The target is ribosome-binding factor A, a bacterial protein that helps the small ribosomal subunit mature. The site combines its C-terminal helix, where hydrophobic and polar side chains mingle, with nearby loops and the end of another helix.

Target sequence: MSDVRIRRVESLIRDEISTMIMKGIIKHPNVNTLVSISKVVVSKDLSHAKLYVSSFESHNKAIKAVSGLNRAAGFIQGVLGKKLHMRTIPKLNFIFDDSIEHGFEVNKIIDEVVTDHES

The starting design is a helical minibinder of 94 residues: SRREELLRRLREALSEESLKRSIRFDREQIKLLAEILRKLKEDGGSEEKVKEIIKAIKKKIKAIILFIKIREEMRRGGLTEETLLRLIEKIFRQ

Co-folded model of the target and the binder:
Amino acid sequence: MSDVRIRRVESLIRDEISTMIMKGIIKHPNVNTLVSISKVVVSKDLSHAKLYVSSFESHNKAIKAVSGLNRAAGFIQGVLGKKLHMRTIPKLNFIFDDSIEHGFEVNKIIDEVVTDHES
Amino acid sequence: SRREELLRRLREALSEESLKRSIRFDREQIKLLAEILRKLKEDGGSEEKVKEIIKAIKKKIKAIILFIKIREEMRRGGLTEETLLRLIEKIFRQ
């Protein structure tokens, strides 16, 4: 399957799951409106997808959200299939997005300092 | 202390390049949050969710202001931990 077609599928999956998160359809205490899907990587045979999870709040919130999203992966896959009218939906694996640790250390530290300061 | 360690780590990570990246990152995060806020209001989203997003946007705006002021201090001849703490208190105490 071409890289262009794969990227279109990745975009569709990212958009729909982002909408589920925003609307609160995924019921888990660690999954709120500030959890985001930063990237989706779909295998060439469409059998599996890696979904990278981040948080507008913090690094630690994103880690907690990964667990909740993976517990709901079967539910999310079912909703995705109905919304996208696809007969084959990849198996979903949610992964923590550690990109901040590799290039945005300043933002991470500021989030930690600001949290301490507000108390 | 934890705060002193965080301030030390922050000063070690600061550079013209890291500040530029950090400002761009937070500006993009604000754009994404603003779009989520617009969509949430169109869908009749709860007041609680709206407040949560607005609070996140305000924090990122304050972080950008802080980064700009840190850059100014670095250009003037350096940034001390005392000055860094003073800037953080000034910007985030509001």
């Amino acid at each position: 399957m071409s890289d262009v077609r794969i990227r279109r599928v990745e975009s569709l999956i990212r958009d729909e799951i982002s909408t589920m998160i925003m609307k609160g359809i995924i019921k888990h205490p660690n999954v709120n409106t500030l959890v985001s899907i930063s990237k989706v990587v779909v295998s060439k045979d469409l059998s599996h997808a890696k979904l990278y999870v981040s948080s507008f709040e913090s690094h630690n919130k994103a880690i907690k959200a990964v667990s909740g999203l993976n517990r709901a992966a079967g539910f999310i896959q079912g909703v995705l299939g109905k919304k996208l009218h696809m007969r084959t939906i990849p198996k979903l694996n949610f992964i923590f997005d550690d990109s901040i640790e590799h290039g945005f250390e300043v933002n991470k530290i500021i989030d930690e300092v600001v949290t301490d300061h507000e108390s | 202390s934890r705060r002193e360690e965080l301030l030390r780590r922050l000063r070690e990570a600061l550079s013209e390049e890291s500040l530029k990246r950090s400002i761009r990152f937070d500006r993009e995060q604000i754009k994404l949050l603003a779009e989520i806020l617009r969509k949430l209001k169109e869908d009749g989203g709860s007041e609680e969710k709206v407040k949560e997003i607005i609070k996140a946007i305000k924090k990122k705006i304050k972080a950008i202001i802080l980064f700009i002021k840190i850059r100014e201090e670095m250009r003037r001849g350096g940034l001390t931990e005392e000055t860094l703490l003073r800037l953080i208190e000034k910007i985030f105490r509001q």

Nothing here is measured; all structures and effects on binding are a model's predictions. Each variant alters the baseline, meaning the best binder so far, and its changes are carried forward only if it improves on that baseline.

Variant 1 makes A13Q, A56L and F92M. Binder A13 grazes the target's terminal helix, A56 meets target L34, and F92 meets target V114. Predicted affinity falls far below the baseline's. The leucine still touches L34, while the methionine shifts to target I110. Losing the aromatic ring may matter, but the changes cannot be separated.

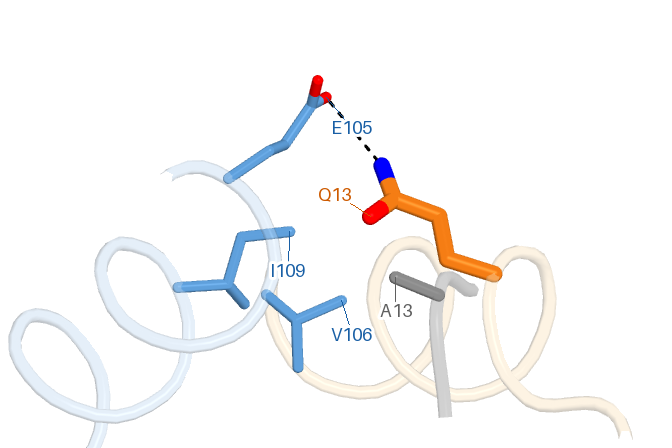
A13Q beside target E105, V106 and I109, with the old side chain gray, the new one orange and target residues blue. Each close-up shows one of several predicted models, with close polar atoms joined by dashes; some don't hold up in repeat predictions, and the text doesn't count them.

Variant 2 combines A13Q with A63Y and R93M. Binder A63 only brushes target I110, as R93 does target H117. The changes seem to help predicted binding, and this becomes the baseline. The tyrosine lies against target N107 and I110 and hydrogen-bonds to D111, while the methionine covers target V114 and H117. The glutamine makes little contact, so fuller packing by the other two is the likelier explanation.

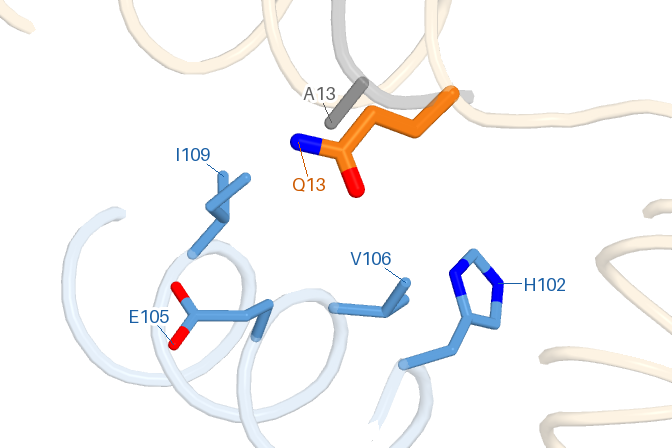
A13Q beside target H102, E105, V106 and I109.

Variant 3 makes E28K, at a position with no stable contact, and A56L, against target L34. Modelled binding is sharply down. The lysine skims target S38 and D97, and the leucine keeps L34. Binder E52 loses a hydrogen bond to target N32, but the contacts do not clearly explain so large a drop.

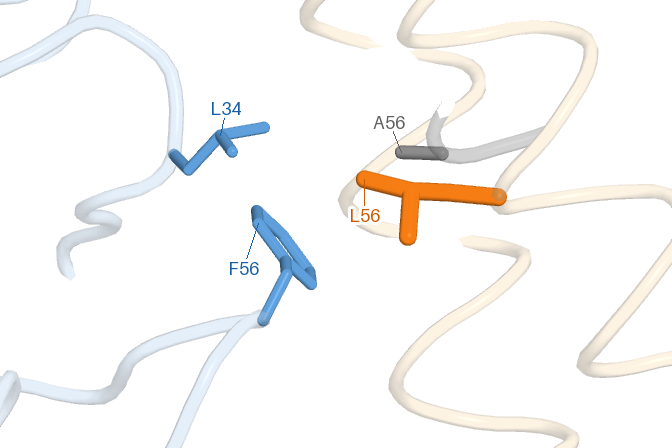
A56L beside target L34 and F56.

Variant 4 makes Q29V, I36Y and F67H. Binder Q29 and I36 rest on target F56, and F67 on target V106 and I110. The binder is predicted to be much looser. The model cannot place it reliably, so new contacts are unknown, though polar histidine may suit that hydrophobic patch poorly.

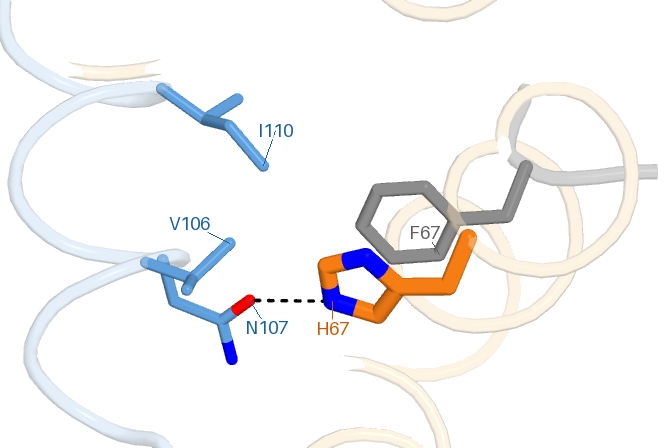
F67H with target V106, N107 and I110.

Variant 5 makes I36R, Y63F and T83S. Binder I36 touches target F56, Y63 bonds to target D111, and T83 has no lasting partner. As a result of these changes, predicted affinity decreases. The arginine hydrogen-bonds to target S36 and the backbone of T33 and V35. Phenylalanine keeps the tyrosine's packing but lacks the hydroxyl for D111, a plausible cost.

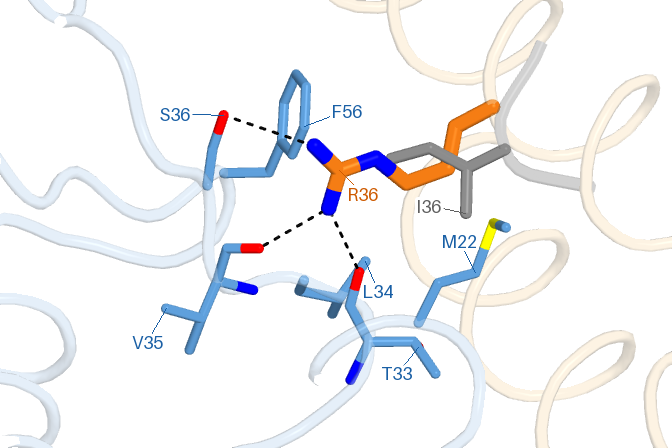
I36R among target M22, T33, V35, S36 and F56.

Variant 6 makes L40F and E52I. Binder L40 meets target M22, and E52 hydrogen-bonds to target N32 and T33. With these changes, the binder is expected to hold less firmly. The phenylalanine keeps M22, but the isoleucine retains only target L34, suggesting that the lost polar contacts are useful.

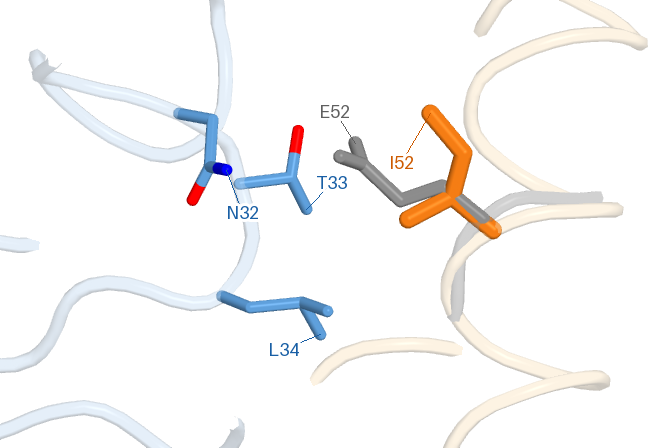
E52I beside target N32, T33 and L34.

Variant 7 makes F25Y, L33M and Y63F. Binder F25 covers target E101, G103 and F104, L33 meets target F56, and Y63 bonds to target D111. Computed affinity is greatly diminished. The methionine keeps F56, but the new tyrosine moves to target I100, and hydrogen bonds to target H102 and D111 disappear. Either disturbance could contribute.

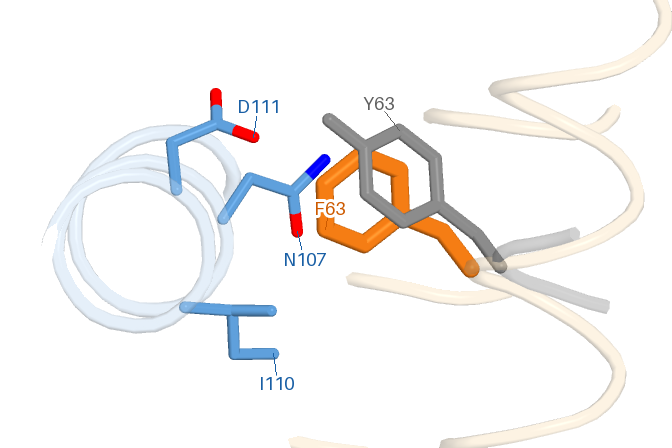
Y63F beside target N107, I110 and D111.

Variant 8 makes K49L and K59M. Binder K49 leans on target T33, and K59 forms a salt bridge with target D111. In the model, the changes seem to hurt badly. The leucine still reaches T33, whereas the uncharged methionine finds no stable partner, making the lost bridge a likely cause.

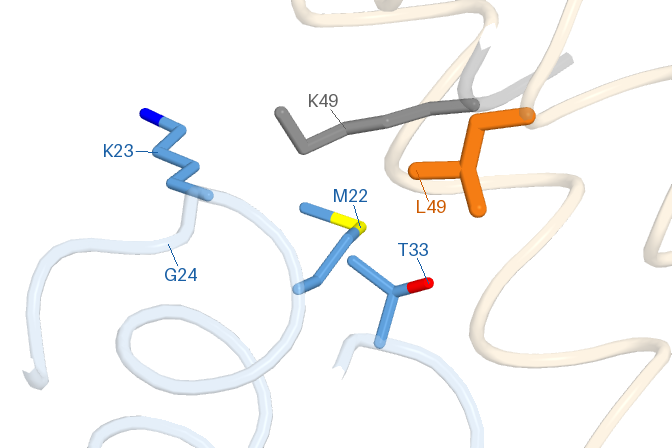
K49L near target M22, K23, G24 and T33.

Variant 9 makes L10M and F25V. Binder L10 sits against target I109 and I110, and F25 against target E101, G103 and F104. Predicted binding is far down. The methionine adds target V106, but the valine keeps only E101, and contacts with target H102 are lost. Valine is probably too small to replace the ring.

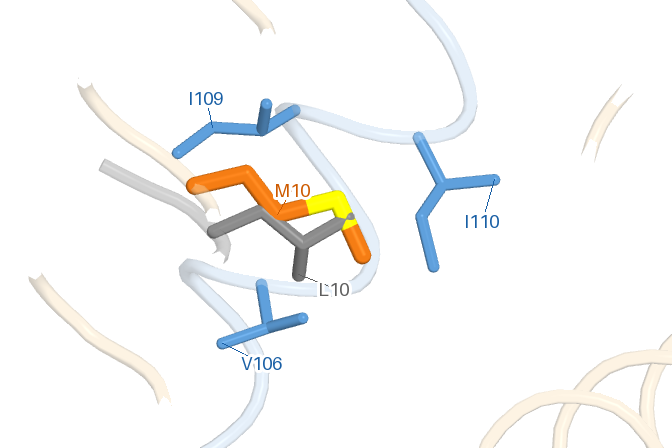
L10M beside target V106, I109 and I110.

Variant 10 makes L10W and L40S, replacing leucines that touch target I109 and I110, and target M22, respectively. The modelled binder is likely much looser. The tryptophan trades I110 for target V106, and the serine scarcely reaches M22. Too much bulk at one position and too little hydrophobic surface at the other could each be responsible.

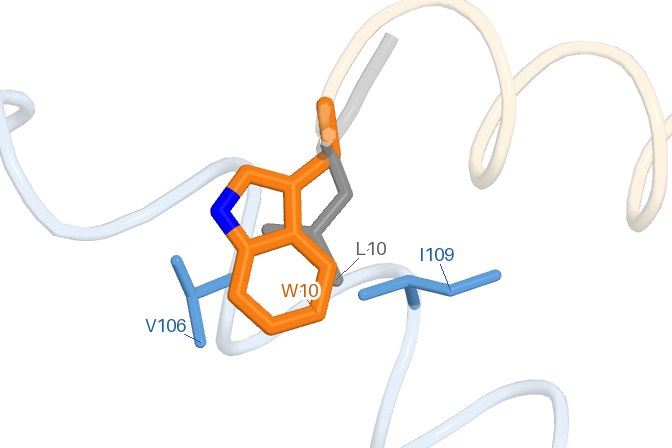
L10W near target V106 and I109, with the old binder laid onto the new pose.

Variant 11 makes D26N, D43F and E52Q. Binder D26 bonds to target N107, D43 bridges to target K23, and E52 bonds to target N32 and T33. As a result, computed affinity decreases. The asparagine preserves its bond, the phenylalanine lies across target T19, M22 and K23, and the glutamine keeps only target L34. Added packing apparently fails to repay the lost polar interactions.

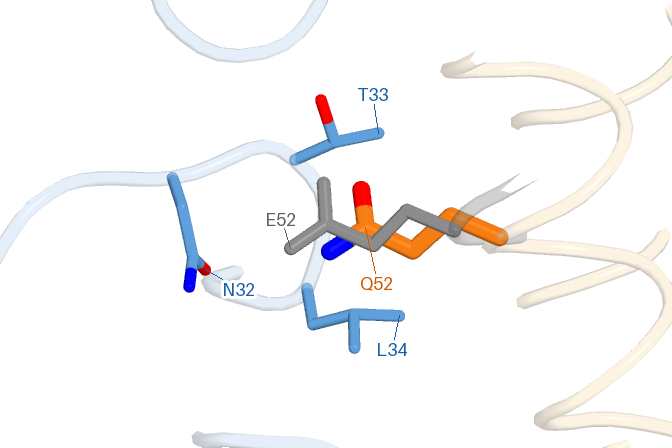
E52Q beside target N32, T33 and L34.

Variant 12 makes S22L, E52Q and I53V. Binder S22 hydrogen-bonds to target H102, while E52 and I53 engage the loop around target T33. With these changes, the binder is predicted to hold far less firmly. The leucine swaps that bond for packing against target H102 and V106, the glutamine again misses the loop's hydrogen bonds, and the valine hardly reaches it. Both regions may loosen.

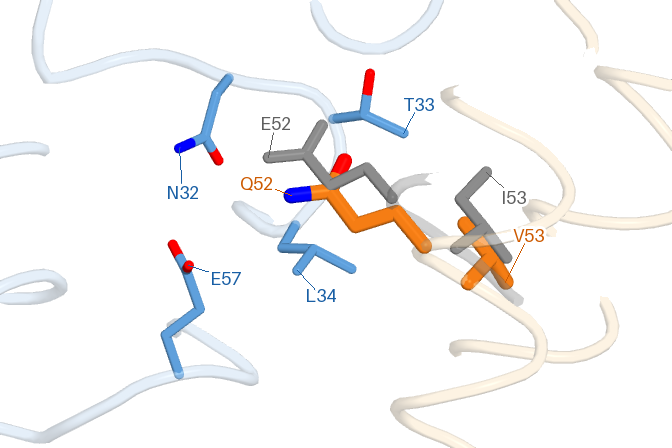
E52Q and I53V near target N32, T33, L34 and E57.

Variant 13 makes L7F, F25Y and Q29S. Binder L7 meets target V113, F25 the patch around target G103, and Q29 target F56. Predicted affinity is greatly reduced. The serine keeps F56, but neither new ring settles against the target. Tyrosine has now left this patch twice, suggesting that its hydroxyl fits poorly.

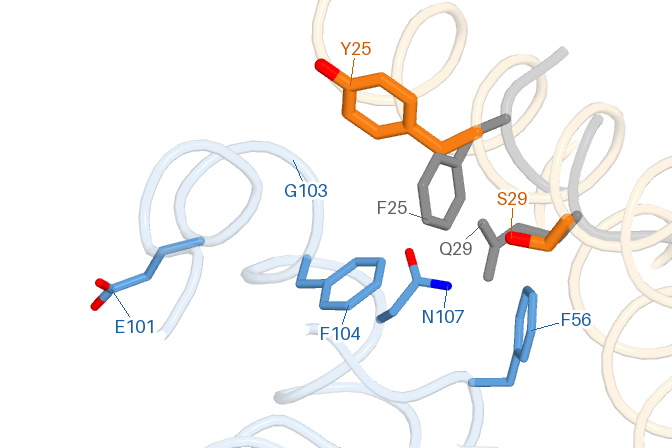
F25Y and Q29S with target F56, E101, G103, F104 and N107.

Variant 14 makes I36L and K60F. Binder I36 touches target F56, and K60 hydrogen-bonds to that residue's backbone. The changes seem to help modelled binding, and both join the baseline. The phenylalanine now lies against F56, while the leucine turns to target M22. Matching both hydrophobic side chains probably outweighs the lost bond, though neither change is tested alone.

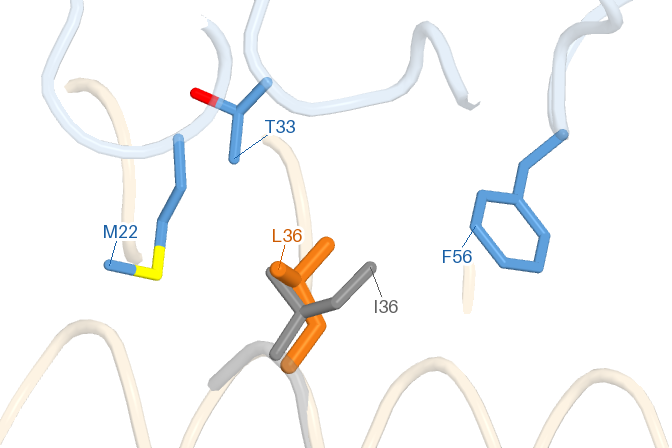
I36L among target M22, T33 and F56.

Variant 15 makes R3L and F60H. Binder R3 hydrogen-bonds to target H117, and F60 covers target F56. Predicted binding is down from the new baseline. The leucine meets target V113, and the histidine bonds to the backbone of F56, as lysine did. This hints that F56 prefers a nonpolar ring, although the arginine's lost bond may also count.

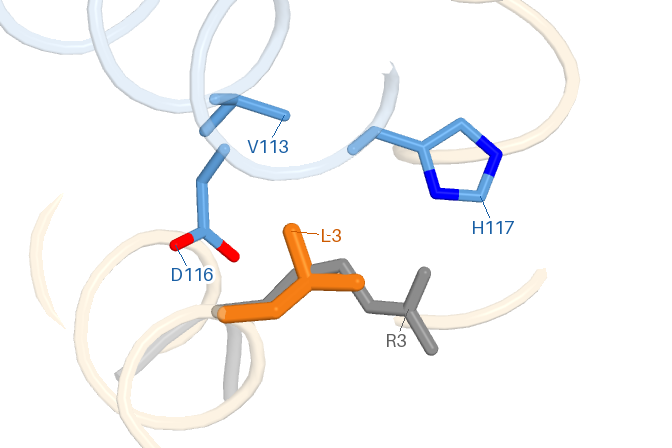
R3L near target V113, D116 and H117.

Variant 16 makes K49E and A56L. Binder K49 now bonds to the backbone of target K23, and A56 meets target L34. The binder is predicted to be about on par with the baseline, which stays. The glutamate has no stable contact, and the leucine keeps L34. The lysine's bond therefore looks dispensable, and A56L need not explain the earlier drops.

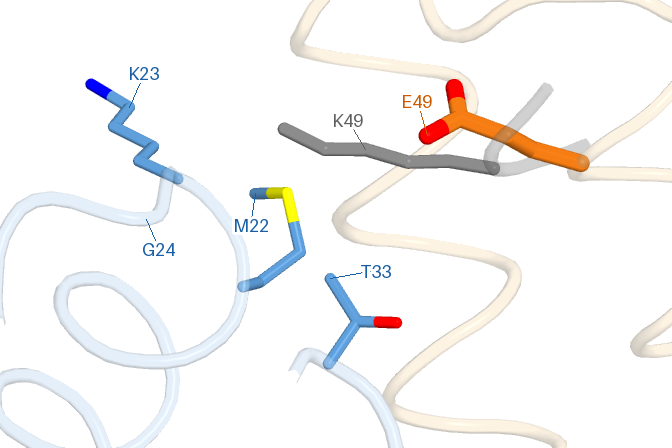
K49E near target M22, K23, G24 and T33.

Variant 17 makes E52Y and L66K. In this baseline, binder E52 only skims its target loop, while L66 rests on target I110. As a result of the pair, predicted affinity decreases steeply. The tyrosine hydrogen-bonds to target N32 and E57, but the lysine leaves I110. Replacing hydrophobic packing with a charge is a plausible cause.

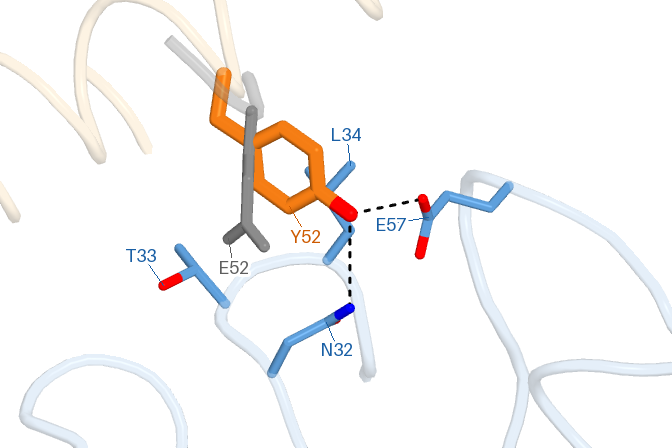
E52Y beside target N32, T33, L34 and E57.

The best design overall is variant 14, which carries A13Q, I36L, K60F, A63Y and R93M. It is predicted to bind far better than the starting design, and its interface is modelled with confidence.

Final sequence: SRREELLRRLREQLSEESLKRSIRFDREQIKLLAELLRKLKEDGGSEEKVKEIIKAIKKFIKYIILFIKIREEMRRGGLTEETLLRLIEKIFMQ

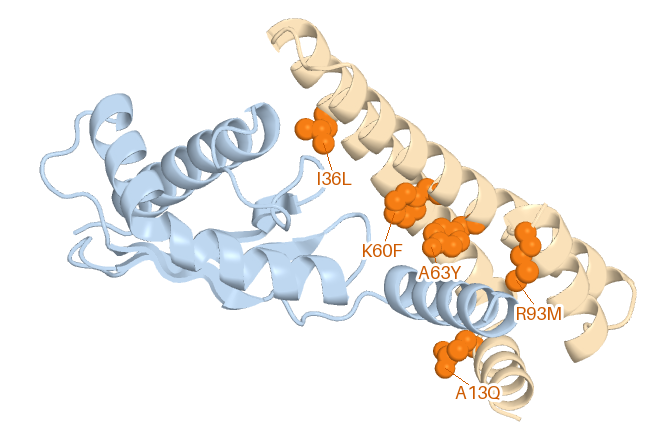
The final complex, with the target pale blue, the binder pale orange and side chains that differ from the start as orange spheres.

Since the changes come in groups, preferences at single positions remain inferences. The predictions favor broad hydrophobic coverage of the target's terminal helix, from V106 to V114, by binder L6, L7, L10, L66, F67, I88, F92 and M93. Binder position 25 suits phenylalanine, set against target G103 and F104. Position 63 suits tyrosine, which both packs and joins binder K59 in engaging target D111.

On the neighboring patch, they favor nonpolar partners: binder F60, L32 and L33 around target F56, and binder L36 and L40 on target M22, with binder D43 pairing with target K23. They disfavor variants that shrink or hydroxylate binder F25, give up the bonds to target D111, replace binder E52, or put polar side chains at binder positions 40, 60, 66 and 67.